# Designing a minibinder against a DUF4180 domain-containing protein

The target was a DUF4180 domain-containing protein from Bacteria candidate phyla.

Target sequence: MQAIEKNGIRYVSGIKGSKLIEKESDVNLVMEAAYEKDADRAMLYKENLPAEFTKLASGQAGMVLHKFMTYRMKLAVVVDKEDTEKGKFAEMVTEVNMHNNLFHVFTESETAEEWLVKEN

Starting binder sequence: SLKEEVIKILEEAVEVLKKLGAPKSILEFFKNEIEYMKKNPVTKQDLENVPAIQIVSFYAYGADPDDDDPEKIEASKKFFELRNELYKVLEENN

Backbone model:
Amino acid sequence: MQAIEKNGIRYVSGIKGSKLIEKESDVNLVMEAAYEKDADRAMLYKENLPAEFTKLASGQAGMVLHKFMTYRMKLAVVVDKEDTEKGKFAEMVTEVNMHNNLFHVFTESETAEEWLVKEN
Amino acid sequence: SLKEEVIKILEEAVEVLKKLGAPKSILEFFKNEIEYMKKNPVTKQDLENVPAIQIVSFYAYGADPDDDDPEKIEASKKFFELRNELYKVLEENN
């Protein structure tokens, strides 16, 4: 994972094309990397996440998110545009982005970064 | 108080999520948040964690309107009501 700082705010980012999280214990490694780099925020790409992350019934999104929320870490997830266009995942994204300030889903890393580095 | 209202909503949500078949990790998250809130002062950030997981859980485990199981449809309606109640309670006190 890579540490990035903008506007005095530091976050850890997954590397595009890398698998980081396949099982629940892998989330702990992401948390340790964030702690080591003095970051309380993370950006993860869909490719970094379990293969069925965007299929909500798989339970993979809930598994990842509850770990991040347990550690009070702000999370931006970058997915494909098609993932946000229809279905249960898209409906969840619309509601989450409207109502929650600790977890948002984006289709571009640039907009995810802008959200992550905003002061509360 | 805000904390007591949130705890009551979460306790009801845990029981509804069990009926909907939510995984143990989700149920334990809500139970752990409840126990933490009962024993400790809570921050605004602590209270904000709950809505994210509740939203994800609703879309993951809630019944579709076309589902053939009337008990799952009713449980899903109850979960939706609890989520909306939580939003209202948090909005009024934030």

All structures and binding outcomes described here were predicted by computation, and none should be taken as a laboratory result.

Trial 1. The starting binder received Phe29Ile in helix 2 and Asp46Glu in helix 3. Phe29 had rested against the target's His66 and Met69, and Asp46 had formed a salt bridge with target Arg72. The variant was predicted to bind far worse and was dropped. Ile29 reached only His66, Glu46 found no lasting partner, and the binder shifted, losing its Glu33 salt bridge to Arg72 too. Preserving hydrophobicity and charge was apparently not enough when side-chain shape and length changed.

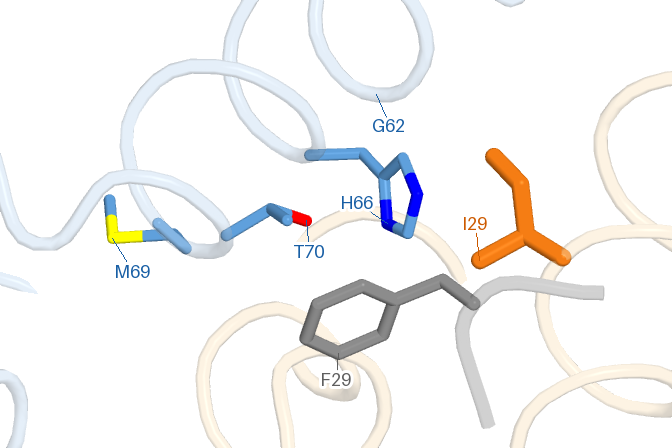
Phe29Ile with target Gly62, His66, Met69 and Thr70, showing the old side chain in gray, the new one in orange and target residues in blue. The close-ups each come from a single predicted structure, whose polar contacts are dashed; the discussion ignores those that don't recur across predictions.

Trial 2. Lys19Glu, Ala52Val and Ile53Leu came next. Lys19 had no steady target contact, while in helix 3 Ala52 grazed target Leu65, Met69 and Asn100, and Ile53 packed against Leu65, His66 and Met69. Predicted binding was worse, so the starting design stayed. Val52 met target Asn100 and Phe103, but Leu53 kept only Met69, and binder Val56 lost Leu65. The reshaped pair may have kept helix 3 from seating properly.

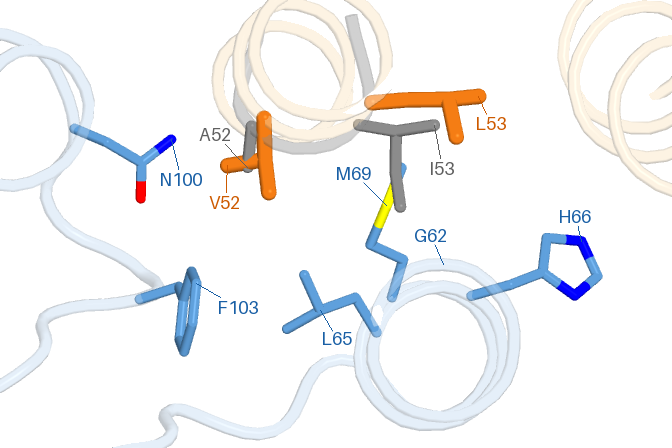
Ile53Leu and Ala52Val with target Leu65, His66, Met69, Asn100 and Phe103.

Trial 3. Helix 2 took Ser25Asp, Phe29Val and Glu33Asp. Ser25 had brushed target His66, Phe29 had covered His66 and Met69, and Glu33 had paired with Arg72. This variant was predicted to bind far worse than the start. The binder moved, Val29 lost Met69, and Asp33 no longer reached Arg72. Asp25 also sat near the target's like-charged Glu24, so repulsion may have compounded the cost of shortening two side chains.

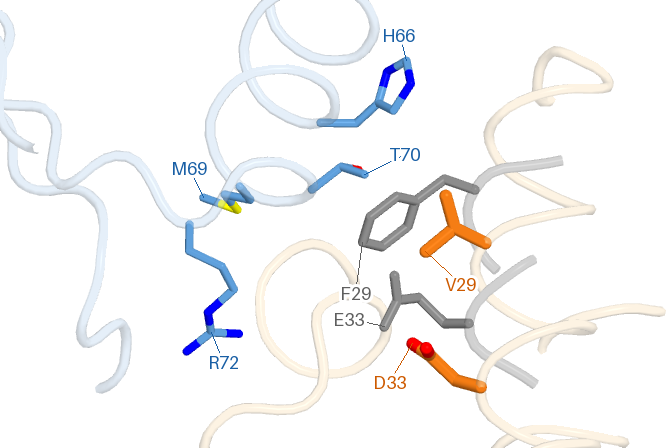
Phe29Val and Glu33Asp with target His66, Met69, Thr70 and Arg72.

Trial 4. Glu4Lys in helix 1 and Ser57Glu in helix 3 replaced two residues with no steady target contact. The pair was predicted to bind better and became the best design so far. Glu57 hydrogen-bonded to target His66, while Lys4 stayed out of the interface. Binder Glu33 and Val50 gained packing against target Met69, although Glu33 lost its salt bridge. Glutamate's longer reach to the histidine is a plausible explanation, but the mutations were not tested separately.

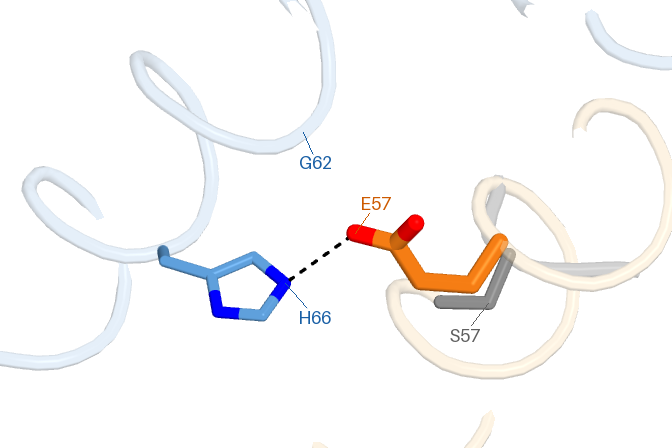
Ser57Glu with target Gly62 and His66.

Trial 5. Gln45Asp and Asn49Arg in helix 3 were combined with Tyr87Arg in helix 4. Gln45 had skimmed target Asn101, Asn49 had packed against Met69 and Leu102, and Tyr87 had hydrogen-bonded to Glu95 while leaning on His99. Binding was predicted to be far worse, and the mutations were discarded. Arg87 formed a salt bridge with Glu95 and Arg49 made a backbone hydrogen bond with target Arg72, but the binder shifted. Its Phe29, Glu33 and Val50 all left Met69, which probably outweighed the new polar contacts.

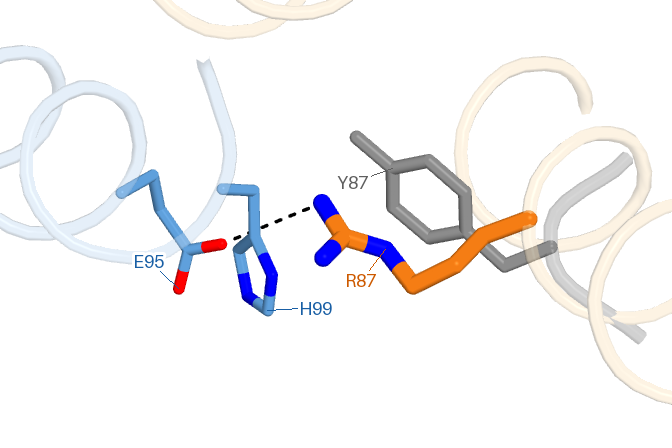
Tyr87Arg with target Glu95 and His99, the old binder laid onto the new pose.

Trial 6. The mutations were Glu48Tyr and Ile53Ala in helix 3, and Ile73Lys in helix 4. Glu48 had only grazed target Asn101, Ile53 had touched Leu65, His66, Met69 and Leu102, and Ile73 had no steady partner. The variant was predicted to bind better, and all three were carried forward. Tyr48 lay against target His99 and Asn100, and Ala53 kept just Met69. Binder Glu33 regained target Arg72 as Asp46 released it. The aromatic ring may have added useful surface while the small alanine let the helix settle.

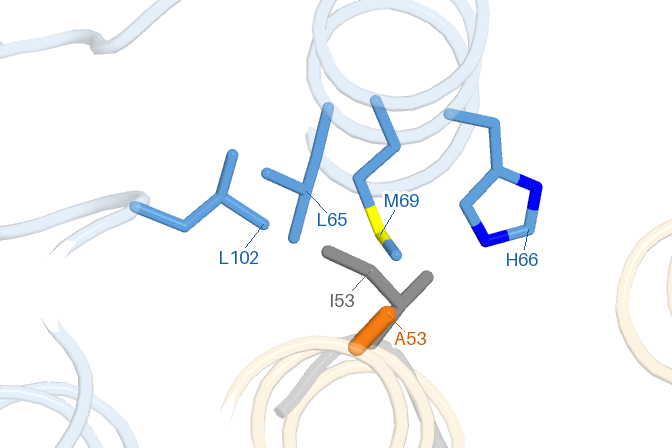
Ile53Ala with target Leu65, His66, Met69 and Leu102.

Trial 7. Lys24Asp in helix 2, with Pro70Asp and Phe80Leu in helix 4, altered positions lacking steady target contacts. The result was predicted to bind worse than the trial 6 design, which stayed. The new residues made no lasting contacts either, but binder Tyr48 lost target Asn100 and Tyr59 lost its packing on Glu95, while Asn49 and Ala52 gained contacts. These shifts do not clearly explain the outcome, and an effect on the binder's own fold is possible.

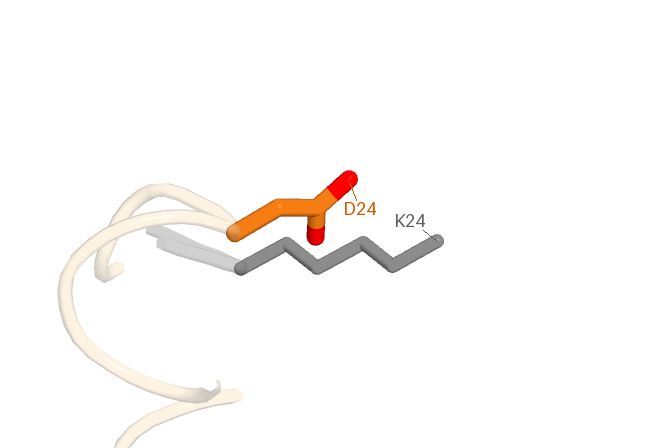
Lys24Asp, with no target residue close enough to be drawn.

Trial 8. Tyr36Phe, Val56Pro and Glu91Lys were introduced together. Tyr36 had rested on target Arg72, Val56 had nestled among Leu65, Met92 and Phe103, and binder Glu91 had brushed His99. The variant was predicted to bind far worse and was dropped. No reliable complex emerged, so new contacts could not be read. Proline lacks the backbone hydrogen that a helix needs, and it may have distorted helix 3 at a hydrophobic anchor.

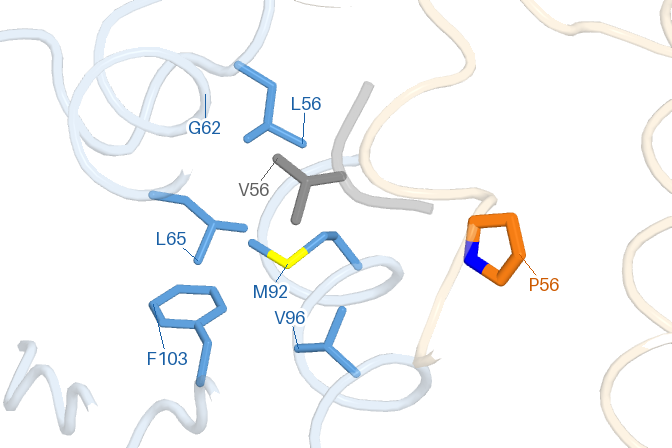
Val56Pro with target Leu65, Met92, Val96 and Phe103, the variant laid onto the earlier design's pose.

Trial 9. Helix 3 received Tyr48Glu, Glu57Gly and Tyr59Glu. Tyr48 had covered target His99 and Asn100, Glu57 had bonded to His66, and Tyr59 had lain across Glu91, Met92 and Glu95. Predicted binding was far worse, and the best design so far was unchanged. The binder's placement became uncertain. Likely reasons were the removal of two rings and a hydrogen bond, a helix-weakening glycine, and a negative charge facing two target glutamates.

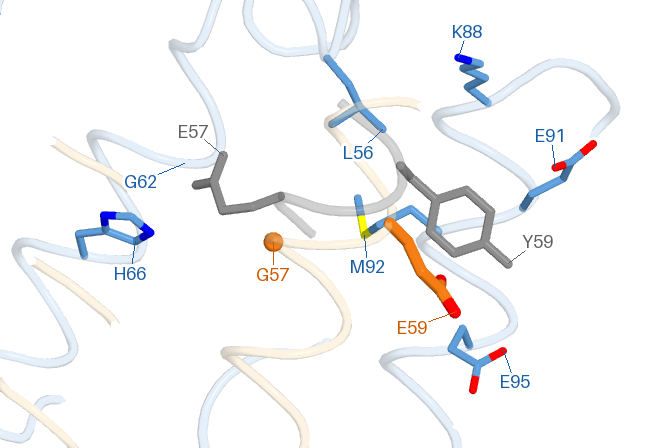
Tyr59Glu and Glu57Gly with target His66, Glu91, Met92 and Glu95, the variant laid onto the earlier design's pose.

Trial 10. Ala13Leu, Ile26Ser and Gln54Phe changed one residue in each of the first three helices. Only Ile26 had a steady target contact, with His66. This combination was predicted to bind better and became the best design so far. Ser26 merely brushed His66, and neither Leu13 nor Phe54 engaged the target. Elsewhere, binder Asp46 regained target Arg72, Pro51 met His99 and Ile55 reached Met92, though some other packing was lost. The benefit seems indirect, perhaps from the larger hydrophobic residues adjusting how the binder's helices fitted together.

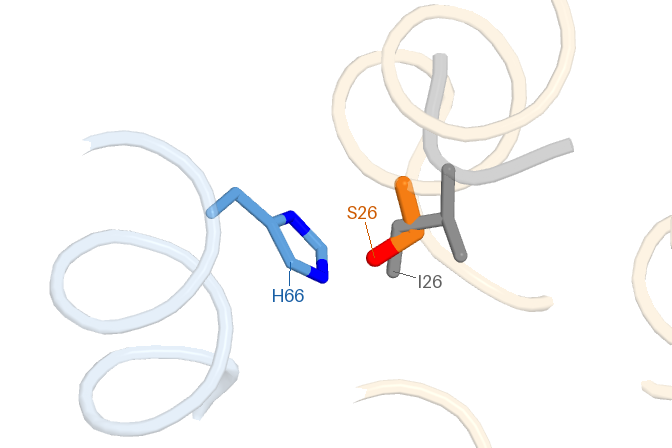
Ile26Ser with target His66.

Trial 11. Tyr48His, Ala52Trp and Ala60Ile all lay along helix 3. Tyr48 had touched target His99 and Asn100, Ala52 had touched Asn100, and Ala60 had sat against Leu56. The variant was predicted to bind far worse and was set aside. It gave no dependable binding arrangement. Both alanines had been close to the target, so there was probably too little room for bulky replacements, especially tryptophan.

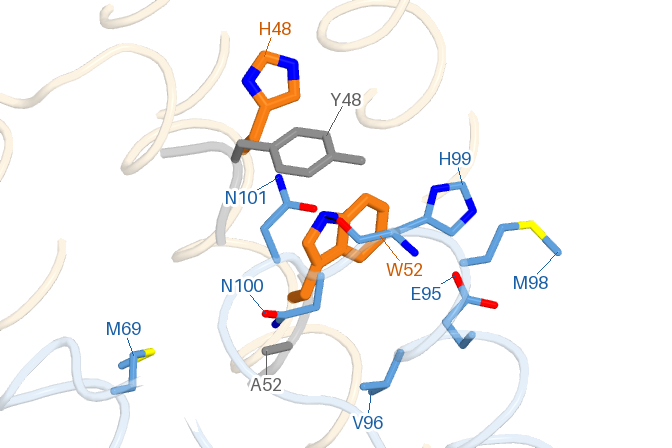
Ala52Trp and Tyr48His with target Met69, Val96, His99 and Asn100.

Trial 12. Glu33Lys, Ala53Pro and Ile55Leu followed. Glu33 had paired with target Arg72, Ala53 had touched Met69, and Ile55 had spanned Met92, Glu95, Val96 and His99. With far worse predicted binding, none was kept. Lys33 packed against Met69 but could not pair with arginine, and Leu55 retained only Glu95 and Val96. Pro53 still touched Met69, yet binder Glu57 lost its bond to target His66. Charge reversal, a strained helix and poorer packing could each have contributed.

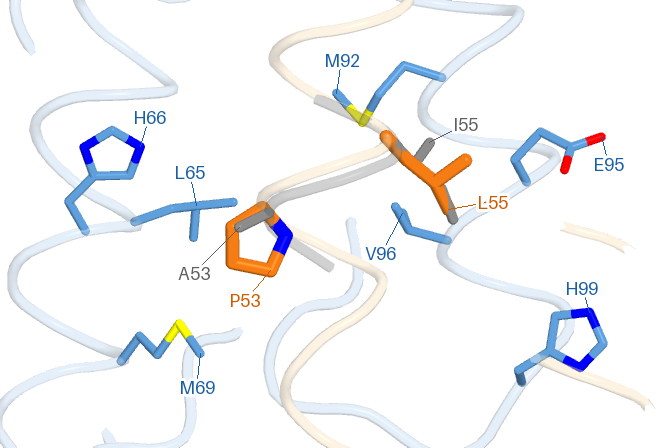
Ile55Leu and Ala53Pro with target Met69, Met92, Glu95, Val96 and His99.

Trial 13. Ile55Thr and Tyr59Val changed neighboring turns of helix 3. Ile55 had covered target Met92, Glu95, Val96 and His99, while Tyr59 had packed along Glu91, Met92 and Glu95 and hydrogen-bonded to Glu95. The pair was predicted to bind far worse and was dropped. Thr55 lost Met92 and His99, and Val59 turned to target Leu56, Lys88 and Glu91, with no hydroxyl to offer Glu95. Both left Met92, suggesting that this patch needed larger side chains to cover it.

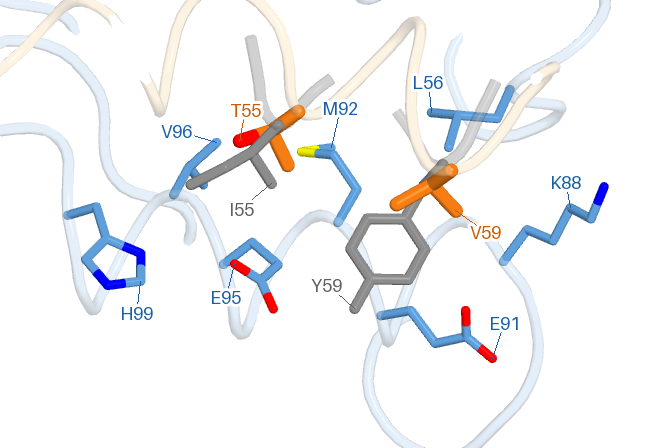
Tyr59Val and Ile55Thr with target Leu56, Lys88, Glu91, Met92, Glu95 and His99.

Trial 14. Lys24Asp was tried again, now with Ala53Val and Leu86Phe. Of the old residues, only Ala53 had steadily touched the target, at Met69. Binding was predicted to be far worse than for the trial 10 design, which stayed. Val53 added target His66, but binder Pro51 and Ile55 both lost His99. The branched side chain may have nudged helix 3 out of position, although the two mutations outside the interface could also have been responsible.

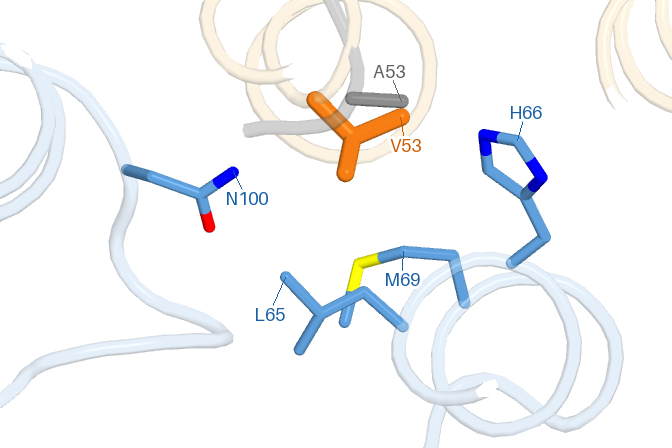
Ala53Val with target Leu65, His66, Met69 and Asn100.

Trial 15. Phe29Asp and Val56Trp replaced two hydrophobic residues. Phe29 had lain on target His66 and Met69, and Val56 had fitted among Ala61, Leu65 and Met92. This variant was predicted to bind far worse and was discarded. No trustworthy complex was obtained. Aspartate probably suited the methionine surface poorly, while tryptophan was likely too large for the space that valine had filled.

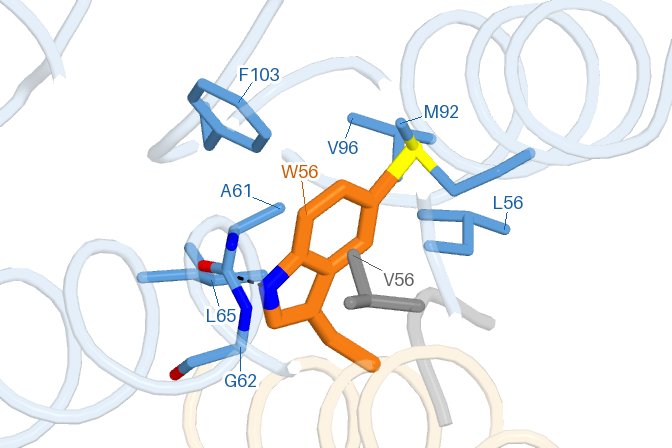
Val56Trp with target Ala61, Leu65, Met92, Val96 and Phe103.

Trial 16. Helix 3 took Tyr48Arg, Asn49Asp and Ile55Met. Tyr48 had packed against target His99 and Asn100, Asn49 had touched Leu102 and bonded to the Asn101 backbone, and Ile55 had bridged Met92, Glu95, Val96 and His99. The prediction was for far worse binding, so nothing was carried forward. Asp49 preserved both contacts, but Arg48 only skimmed its partners and Met55 kept Glu95 alone. Flexible chains seemed to be poor substitutes for a flat ring and a compact, branched side chain.

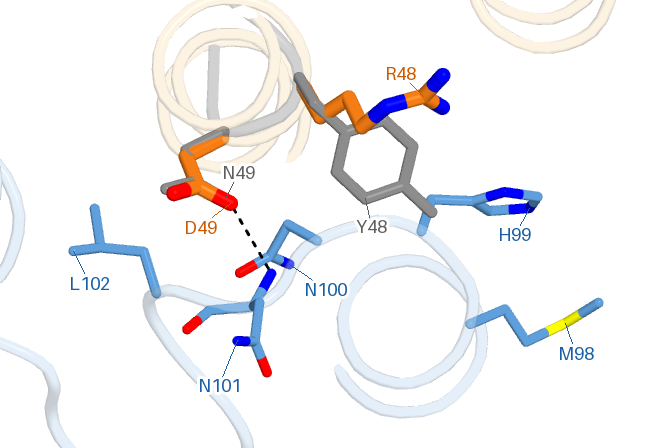
Asn49Asp and Tyr48Arg with target His99, Asn100, Asn101 and Leu102.

Trial 17. Phe29Ala and Tyr87Asn were combined with Ala63Leu in the loop after helix 3. Phe29 had covered target His66 and Met69, Tyr87 had engaged Glu95 and His99, and Ala63 had grazed Lys88. The variant was predicted to bind far worse and was dropped. Ala29 lost Met69, Asn87 lost Glu95, and Leu63 had no steady partner. Binder Phe30 and Glu33 moved onto Met69, but apparently could not make up for the two missing rings.

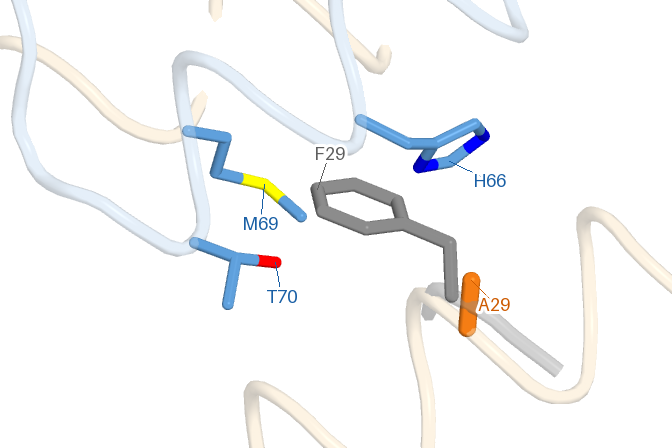
Phe29Ala with target His66, Met69 and Thr70.

Trial 18. The mutations were Asp46Asn, Ala52Asn and Arg83Tyr. Asp46 and helix 4's Arg83 had formed salt bridges with target Arg72 and Glu95, respectively, and Ala52 had touched Asn100. Predicted binding was far worse, leaving the best design so far in place. Both salt bridges vanished. Asn52 packed against target His99 and Asn100 and bonded to the Asn100 backbone, but binder Ile55 lost Met92 and Val96. That hydrogen bond probably could not repay the lost charge pairs and hydrophobic packing.

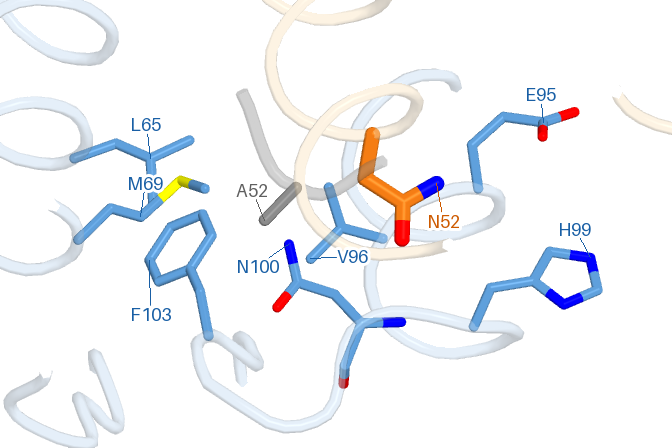
Ala52Asn with target Glu95, Val96, His99 and Asn100.

Trial 19. Ala52Val returned, paired with Val56Gly. Ala52 had touched target Asn100, and Val56 had packed against Ala61, Leu65 and Met92. The pair was predicted to bind far worse and was not kept. Val52 added target Val96 and His99, but Gly56 only grazed Leu56 and Met92. Binder Phe29 also lost target Met69, and Asp46 lost Arg72. Glycine probably left a hydrophobic hollow unfilled, while the larger residue at 52 may have displaced the helix.

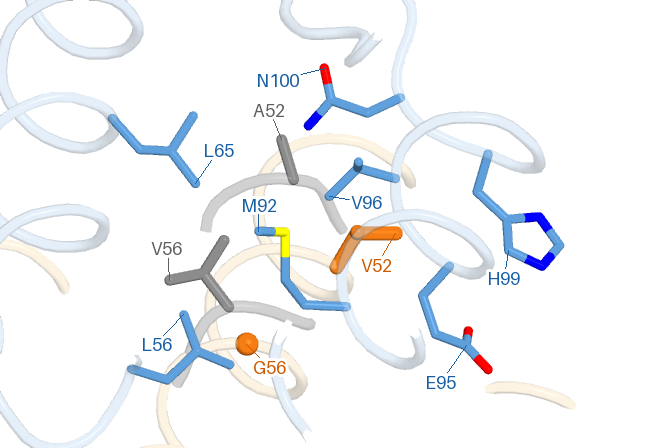
Ala52Val and Val56Gly with target Leu56, Leu65, Met92, Val96, His99 and Asn100.

The best design overall came from trial 10 and carried Glu4Lys, Ala13Leu, Ile26Ser, Glu48Tyr, Ile53Ala, Gln54Phe, Ser57Glu and Ile73Lys. It was predicted to bind far better than the start, with a confidently modelled interface.

Final binder sequence: SLKKEVIKILEELVEVLKKLGAPKSSLEFFKNEIEYMKKNPVTKQDLYNVPAAFIVEFYAYGADPDDDDPEKKEASKKFFELRNELYKVLEENN

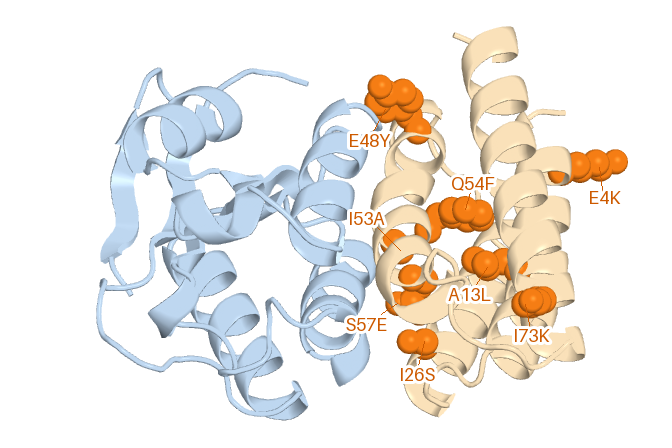
The whole final complex, with the target in pale blue, the binder in pale orange and side chains that differ from the start as orange spheres.

For this target, the predictions favored an interface carried by binder helix 3, with closely fitted hydrophobic residues at its center. Val56 suited the hollow lined by target Ala61, Leu65 and Met92, and Ile55 spanned Met92, Glu95, Val96 and His99. Alanines at binder positions 52, 53 and 60 sat where the two proteins came close. Aromatic rings surrounded this center: Phe29 on target His66 and Met69, Tyr48 on His99 and Asn100, and Tyr59 and Tyr87 packing against and hydrogen-bonding to Glu95.

The favored polar contacts were binder Glu33 and Asp46 facing target Arg72, Arg83 facing Glu95, Glu57 reaching His66, and Asn49 bonding to the Asn101 backbone. Either salt bridge to Arg72 could lapse in a variant predicted to bind better, so neither appeared essential alone.

The predictions argued against replacing the interface rings, enlarging those alanines, putting proline or glycine into helix 3, and placing acidic residues beside target glutamates. Even similar residues at position 55 accompanied worse predicted binding, and a new contact was of little use when established packing was lost. Because every trial combined mutations, these preferences are inferences from recurring patterns, with no single mutation's effect isolated.